Scientist: The target is a bacterial DUF1904 domain-containing protein, possibly just one domain of it: MPYLRFKGFDEGFLRKLGPLVVEEFSRVAVVPPEVVKIELLNIVQITATPRSLEIFIFPRDQKKHDAIAATLAGILGRYGYDDVHIFFVLLSPSLYYKEGIPLNNVSWLP

The starting design is an 80-residue minibinder: SREEYIERMIEQLAAIGFRDPAEARRAIEEHARAANQAAFDAVFERDVRPAAERQGLSPEQLERVGQVLMRGVFRLRQLP

Structure prediction before any mutation:
């Protein structure tokens, strides 16, 4: 399920960074690497805005959320991106649908 | 060790099509010294793209070379 949506980043850079992000996110979030989706959102800034990373995920405890954010911040910081605002958009399995069926009615997924 | 990891990266680059071990080692070491994206990109355009184009790598293969380098130099900084 997880979606990682980047705003304010260069596409060529993200294409090179993608496999590392998938590897580290899937490890720390405990999900299969193949379900991790990385997308670049092309946005127009109306006010001055920092680069951001939106993390769409099913809820974990706070320690896990902190570890995920710290891991991604560490990767981005290695390449000079020290002011990226990372935030979670928490979804419910009962409101995530595949083929018209909510995920909690199909099978439990990590 | 650091040296064992560099040798694995050289093998990964060769498997993609970037086959000269000396060029691969230099590319790895130069990217590892890059402190940010701009420096990384500058090294990539200087040392990797011209060599890859001479060797006939496709744009997809070149992207995979960049992916190996980016992951690998991140890991190298974590080693003692």
């Amino acid at each position: 399920m997880p979606y990682l949506r980047f705003k304010g980043f260069d596409e060529g850079f993200l294409r090179k960074l993608g496999p590392l992000v998938v590897e580290e996110f899937s490890r720390v979030a405990v999900v299969p690497p193949e379900v991790v989706k990385i997308e670049l959102l092309n946005i127009v800034q109306i006010t001055a805005t920092p680069r951001s990373l939106e993390i769409f995920i099913f809820p974990r405890d706070q320690k896990k959320h902190d570890a995920i954010a710290a891991t991604l911040a560490g990767i981005l910081g290695r390449y000079g991106y020290d002011d990226v605002h990372i935030f979670f958009v928490l979804l419910s399995p009962s409101l995530y649908y595949k083929e018209g069926i909510p995920l909690n009615n199909v099978s439990w997924l990590p | 060790s650091r040296e064992e990891y560099i040798e694995r990266m050289i093998e990964q680059l060769a498997a993609i099509g970037f086959r000269d071990p000396a060029e691969a080692r230099r590319a790895i070491e130069e990217h590892a010294r890059a402190a940010n994206q701009a420096a990384f990109d500058a090294v990539f355009e200087r040392d990797v793209r011209p060599a890859a184009e001479r060797q006939g790598l496709s744009p997809e293969q070149l992207e995979r070379v960049g992916q190996v380098l980016m992951r690998g130099v991140f890991r190298l900084r974590q080693l003692p």

Where do they meet?

Colleague: At a largely helical target surface, where Phe13, Leu17, Leu20, Ile75, Tyr79 and Tyr81 offer nonpolar contact beside charged Lys16, Glu23, Glu24 and Arg78. The binder mainly uses helices 3 and 4. All structures and rankings here are computed predictions, not measurements.

Scientist: Binder Met70, in helix 4, lies against target Phe13, Lys16, Leu17 and Tyr79. What does M70V do?

Colleague: The design ranks far lower, with no reliable binding arrangement predicted. Perhaps this sequence needs methionine's reach. The start remains the running best.

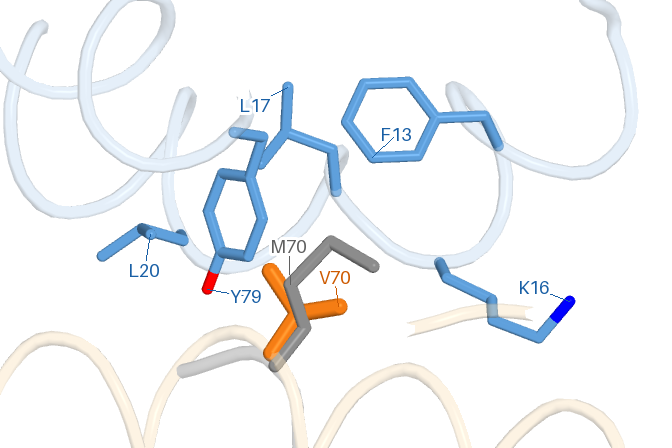
M70V is overlaid on the earlier pose, with the old side chain gray, the new orange, and target Phe13, Lys16, Leu17, Leu20 and Tyr79 blue. Only one of the repeated predictions is pictured each time, with dashes for its possible hydrogen bonds; the discussion ignores those that don't recur across predictions.

Scientist: What about V73A? That helix 4 valine only grazes target Arg78 and Tyr79.

Colleague: It ranks far higher and becomes the running best. Ala73 rests against Tyr79 and makes a backbone hydrogen bond to Arg78. A smaller side chain probably lets the helix settle closer.

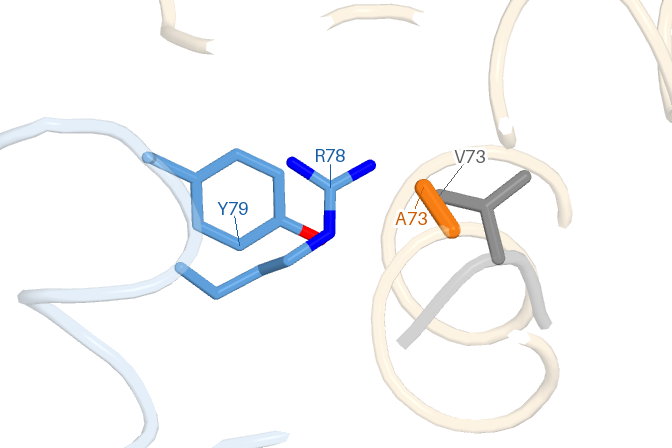
V73A is shown with target Arg78 and Tyr79.

Scientist: Take M70L, R75P and R77Q together, in helix 4. Met70 meets the target's Phe13 patch, Arg75 forms salt bridges with target Glu23 and Glu24, and Arg77 touches target Arg78.

Colleague: That design ranks far lower, and its placement is uncertain. Proline may disrupt the helix while removing the salt bridges, but no mutation is isolated.

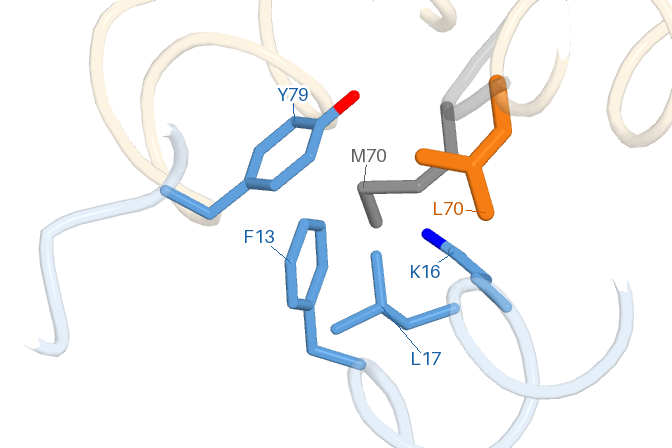
M70L is shown with target Phe13, Lys16, Leu17 and Tyr79.

Scientist: And N36S, where a binder loop asparagine brushes target Arg78, Tyr79 and Gly80?

Colleague: It ranks lower. Serine still skims Tyr79 and Gly80, but binder Ala73 loses its packing against Tyr79, so the loop may help position helix 4.

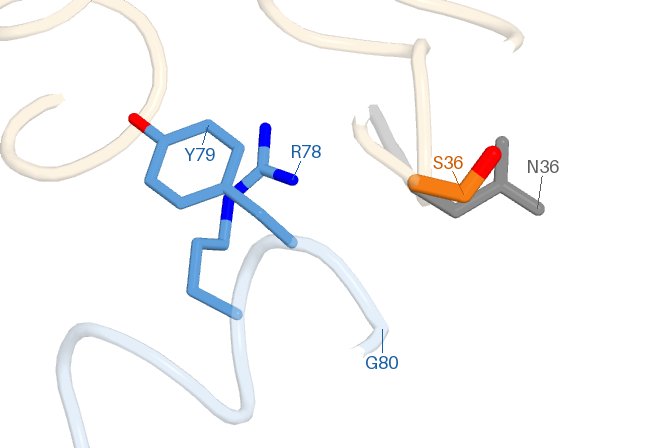
N36S appears beside target Arg78, Tyr79 and Gly80.

Scientist: How about Q37R, F40Y and A73L? In helix 3, Gln37 contacts target Phe13, Tyr79 and Tyr81, and Phe40 grazes Lys16 and Tyr79. Ala73 adjoins target Arg78 and Tyr79.

Colleague: The ranking is far lower, with no dependable pose. Each side chain grows, so crowding is plausible, though their effects cannot be separated.

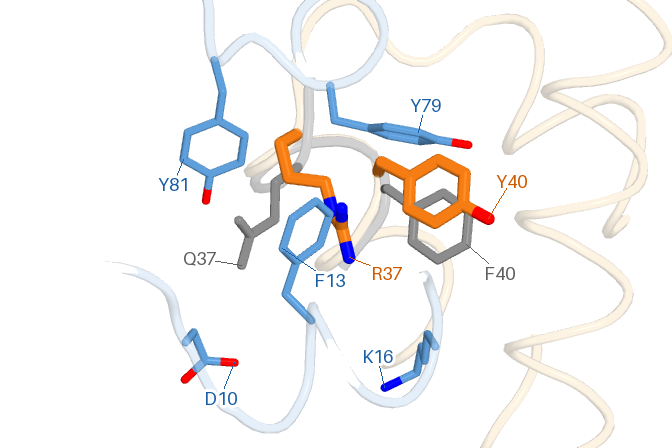
Q37R and F40Y are overlaid on the earlier pose near target Asp10, Phe13, Lys16, Tyr79 and Tyr81.

Scientist: What of A73E alone, replacing the alanine beside target Arg78 and Tyr79?

Colleague: It ranks far lower, and no convincing complex emerges. Glutamate may be too large or polar here, despite the nearby positive charge.

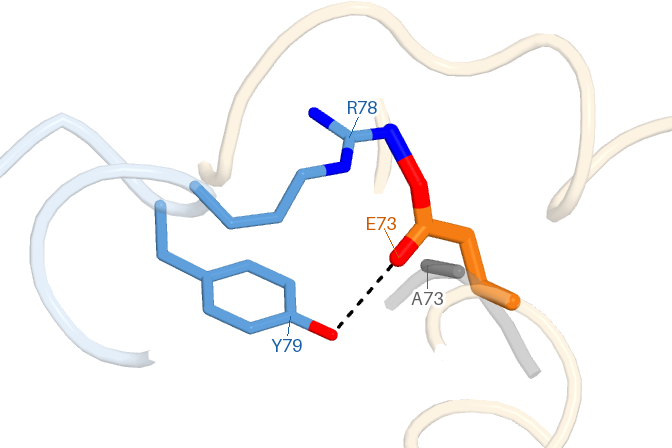
A73E is drawn with target Arg78 and Tyr79.

Scientist: Binder Gln37 touches target Phe13 and hydrogen-bonds to Tyr81 and the backbone of Tyr79. What happens with Q37G?

Colleague: The ranking is about level, so Gln37 stays. Glycine keeps only the backbone bond, while binder Phe74 gains a backbone hydrogen bond to Tyr79. The glutamine side chain seems dispensable.

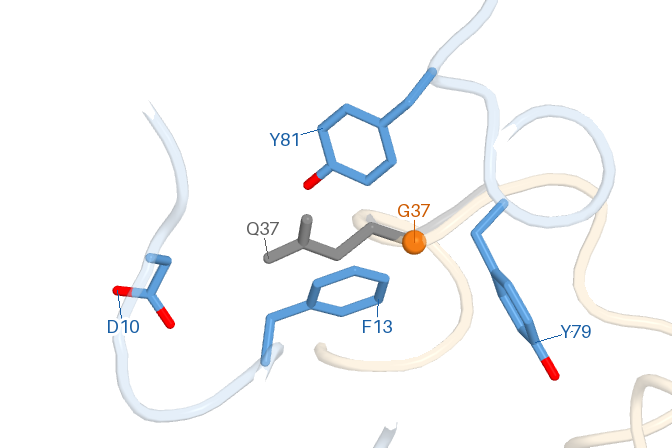
Q37G appears with target Asp10, Phe13, Tyr79 and Tyr81.

Scientist: And M70V with Ala73 in place? Met70 still contacts target Phe13, Lys16, Leu17 and Tyr79.

Colleague: This design ranks higher and is the new running best. Valine keeps those contacts except Phe13, which binder Phe40 picks up. Binder Asp41 nears the like-charged target Asp10, and Ala73 loses its Tyr79 packing, so the contacts don't clearly explain the gain. Still, the same mutation ranks far lower alongside Val73. Perhaps Ala73 lets the helix approach closely enough for a shorter side chain at 70.

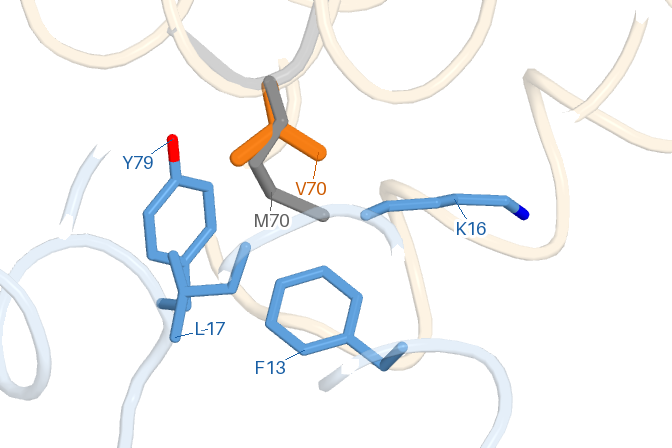
M70V is shown with target Phe13, Lys16, Leu17 and Tyr79.

Scientist: Consider A35P, Q37A and R77P. Binder loop residue Ala35 skims target Arg78 through Gly80, Gln37 meets Phe13, Tyr79 and Tyr81, and Arg77 lies against Arg78.

Colleague: Together they rank higher, and all are carried forward. Both prolines touch the target only lightly. Ala37 retains the packing and backbone bond, though not the Tyr81 hydrogen bond. Binder Asp41 gains a salt bridge to Lys16, Val70 reaches Phe13, and Ala73 regains Tyr79, while His31 loses a backbone bond to Arg78. Relieving repulsion between the arginines may help, but the credit belongs to the group.

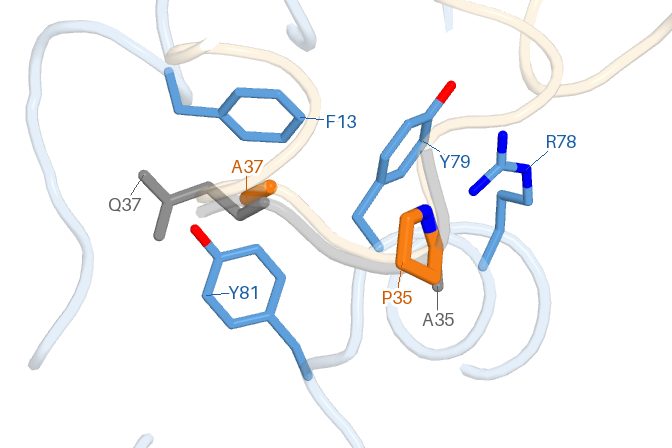
Q37A and A35P appear with target Phe13, Arg78, Tyr79 and Tyr81.

Scientist: How does A73E fare in this background, where alanine bonds to target Arg78 and rests on Tyr79?

Colleague: It ranks far lower. Glutamate forms a salt bridge with Arg78 and a hydrogen bond to Tyr79, but binder Ala32 and Phe74 lose their backbone bonds to those residues. The new charge pair apparently cannot repay a disturbed fit.

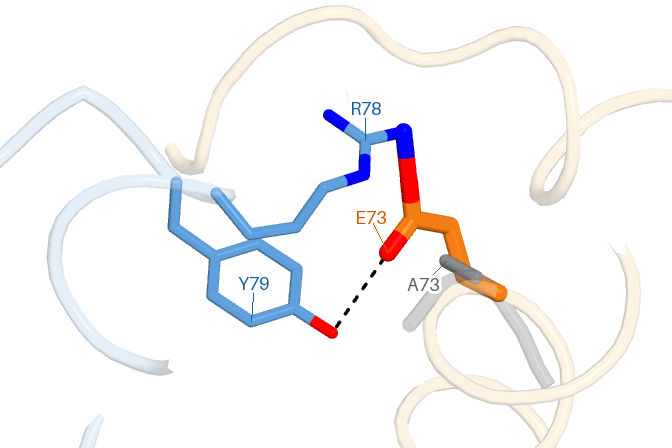
A73E is shown beside target Arg78 and Tyr79.

Scientist: Ala32, in binder helix 2, makes a backbone hydrogen bond to target Arg78. What about A32R?

Colleague: The ranking hardly moves, and alanine stays. Arginine keeps the same bond, suggesting the side chain matters little here.

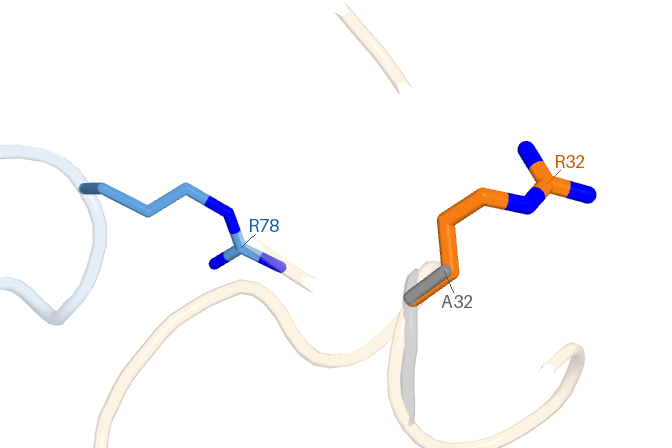
A32R is drawn with target Arg78.

Scientist: And H31Y next door, where histidine only brushes target Arg78?

Colleague: That ranks lower. Tyr31 gains a backbone bond to Arg78, and binder Phe40 meets Tyr79. However, Asp41 loses its salt bridge to target Lys16, along with its proximity to Asp10, and Val70 loses Phe13. The binder may shift at a net cost.

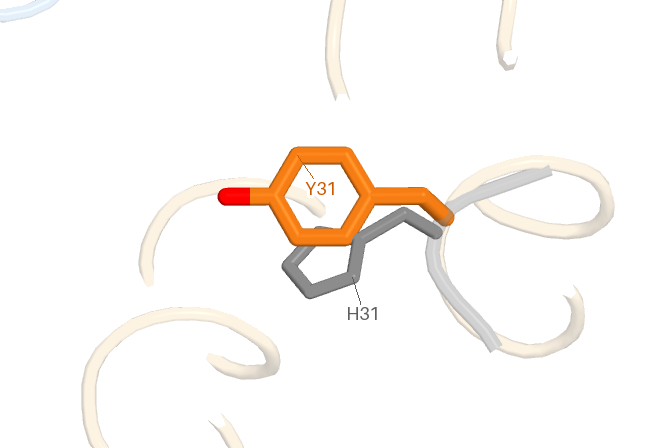
H31Y is shown with no target residue near enough to draw.

Scientist: What does the reversal V70M do? Valine now contacts target Phe13, Lys16, Leu17 and Tyr79.

Colleague: It ranks about the same, so Val70 stays. Methionine touches the same residues, while binder Phe40 loses Phe13 and Asp41 loses its salt bridge. Either side chain seems to suit this background.

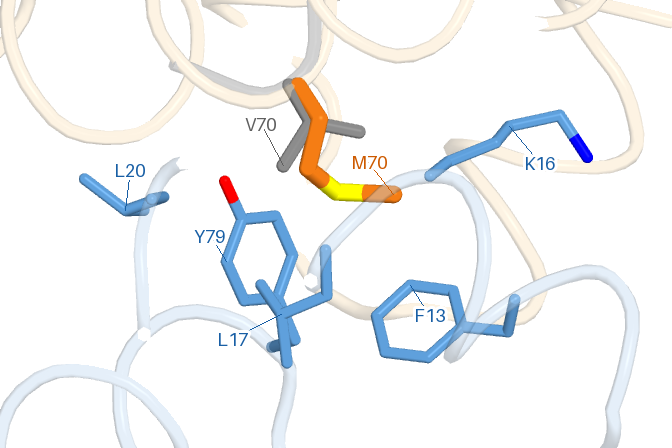
V70M appears with target Phe13, Lys16, Leu17, Leu20 and Tyr79.

Scientist: Take H31N, F74I and R75L. Binder His31 grazes target Arg78, Phe74 lies against Leu20, Ile75 and Arg78, and Arg75 pairs with Glu23 and Glu24.

Colleague: The combination ranks far lower. Asn31 and Leu75 make no consistent contact, and Ile74 touches target Leu20, Arg78 and Tyr79 but loses Ile75 and the backbone bond to Tyr79. Losing the salt bridges and the aromatic ring could both contribute.

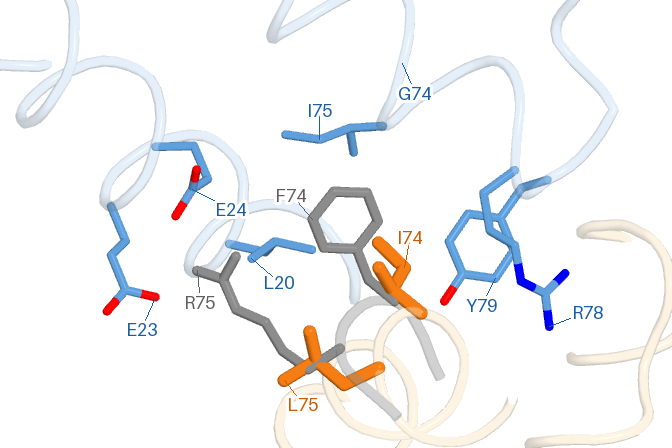
F74I and R75L are shown with target Leu20, Glu23, Glu24, Ile75, Arg78 and Tyr79.

Scientist: How about A37W, V70A and A73R? All these binder positions contact target Tyr79, with Ala37 also at Phe13 and Tyr81, Val70 at Phe13, Lys16 and Leu17, and Ala73 at Arg78.

Colleague: They rank far lower. Trp37 gains Gly12 and Lys16 but leaves Tyr81, Ala70 packs against only Lys16 and Leu17, and Arg73 bonds to Arg78's backbone. Binder Ala32 and Ala34 lose their bonds to Arg78, and Phe40 loses Phe13. Added bulk may displace the binder while Ala70 underfills its space.

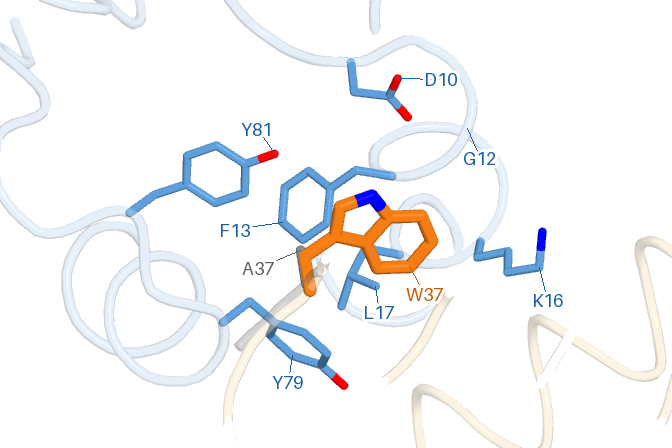
A37W appears among target Gly12, Phe13, Lys16, Tyr79 and Tyr81.

Scientist: And F40W, R71K and A73L? Binder Phe40 touches target Phe13, Arg71 in helix 4 skims Leu20 and Glu23, and Ala73 adjoins Arg78 and Tyr79.

Colleague: This design ranks far lower. Trp40 adds contact with Lys16, Lys71 forms a salt bridge with Glu23, and Leu73 adds packing against Arg78. Yet binder Ala34 loses its Arg78 bond and Asp41 its Lys16 salt bridge. Bulk at 73 is again a suspect, though not isolated.

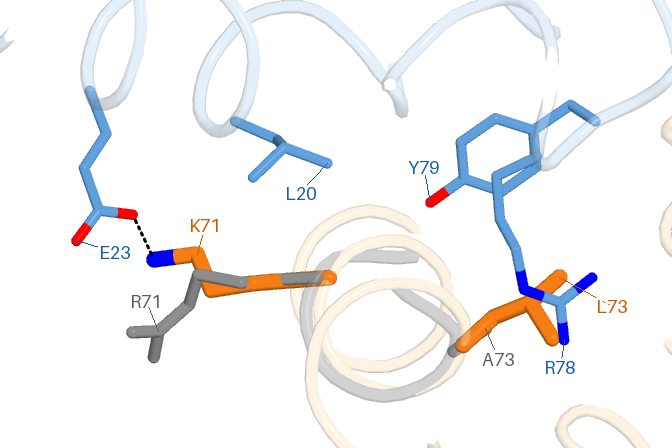
A73L and R71K are drawn with target Leu20, Glu23, Arg78 and Tyr79.

Scientist: Which design is best overall?

Colleague: The one carrying A35P, Q37A, M70V, V73A and R77P, which ranks far higher than the start and has a confidently predicted interface: SREEYIERMIEQLAAIGFRDPAEARRAIEEHARAPNAAAFDAVFERDVRPAAERQGLSPEQLERVGQVLVRGAFRLPQLP

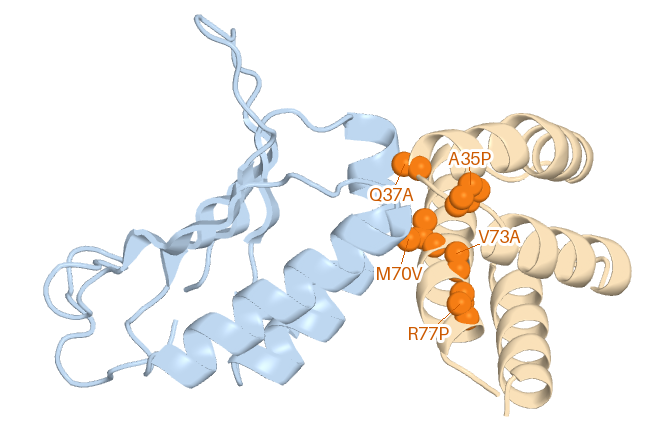
The final complex shows the target in pale blue, the binder in pale orange, and side chains that differ from the start as orange spheres.

Scientist: So what does this target want from a binder?

Colleague: The predictions favor a close fit around target Arg78 and Tyr79, held by backbone hydrogen bonds from binder positions 32, 34, 37, 70, 73 and 74. Alanine at 73 is the clearest preference, and a small residue suffices at 37. With Ala73 present, valine or methionine at 70 covers the target's nonpolar patch around Leu17. The best design also sets Phe40 against target Phe13 and Phe74 against target Leu20 and Ile75. Its Asp41 pairs with target Lys16, and its Arg75 with Glu23 and Glu24, though none of these four binder positions is tested alone.

The predictions disfavor valine or glutamate at 73, serine at 36 and tyrosine at 31. Less directly, they argue against bulk at 37, leucine or arginine at 73, and replacing Phe74 or Arg75. Above all, they favor keeping the close backbone fit over adding side-chain contacts that disturb it.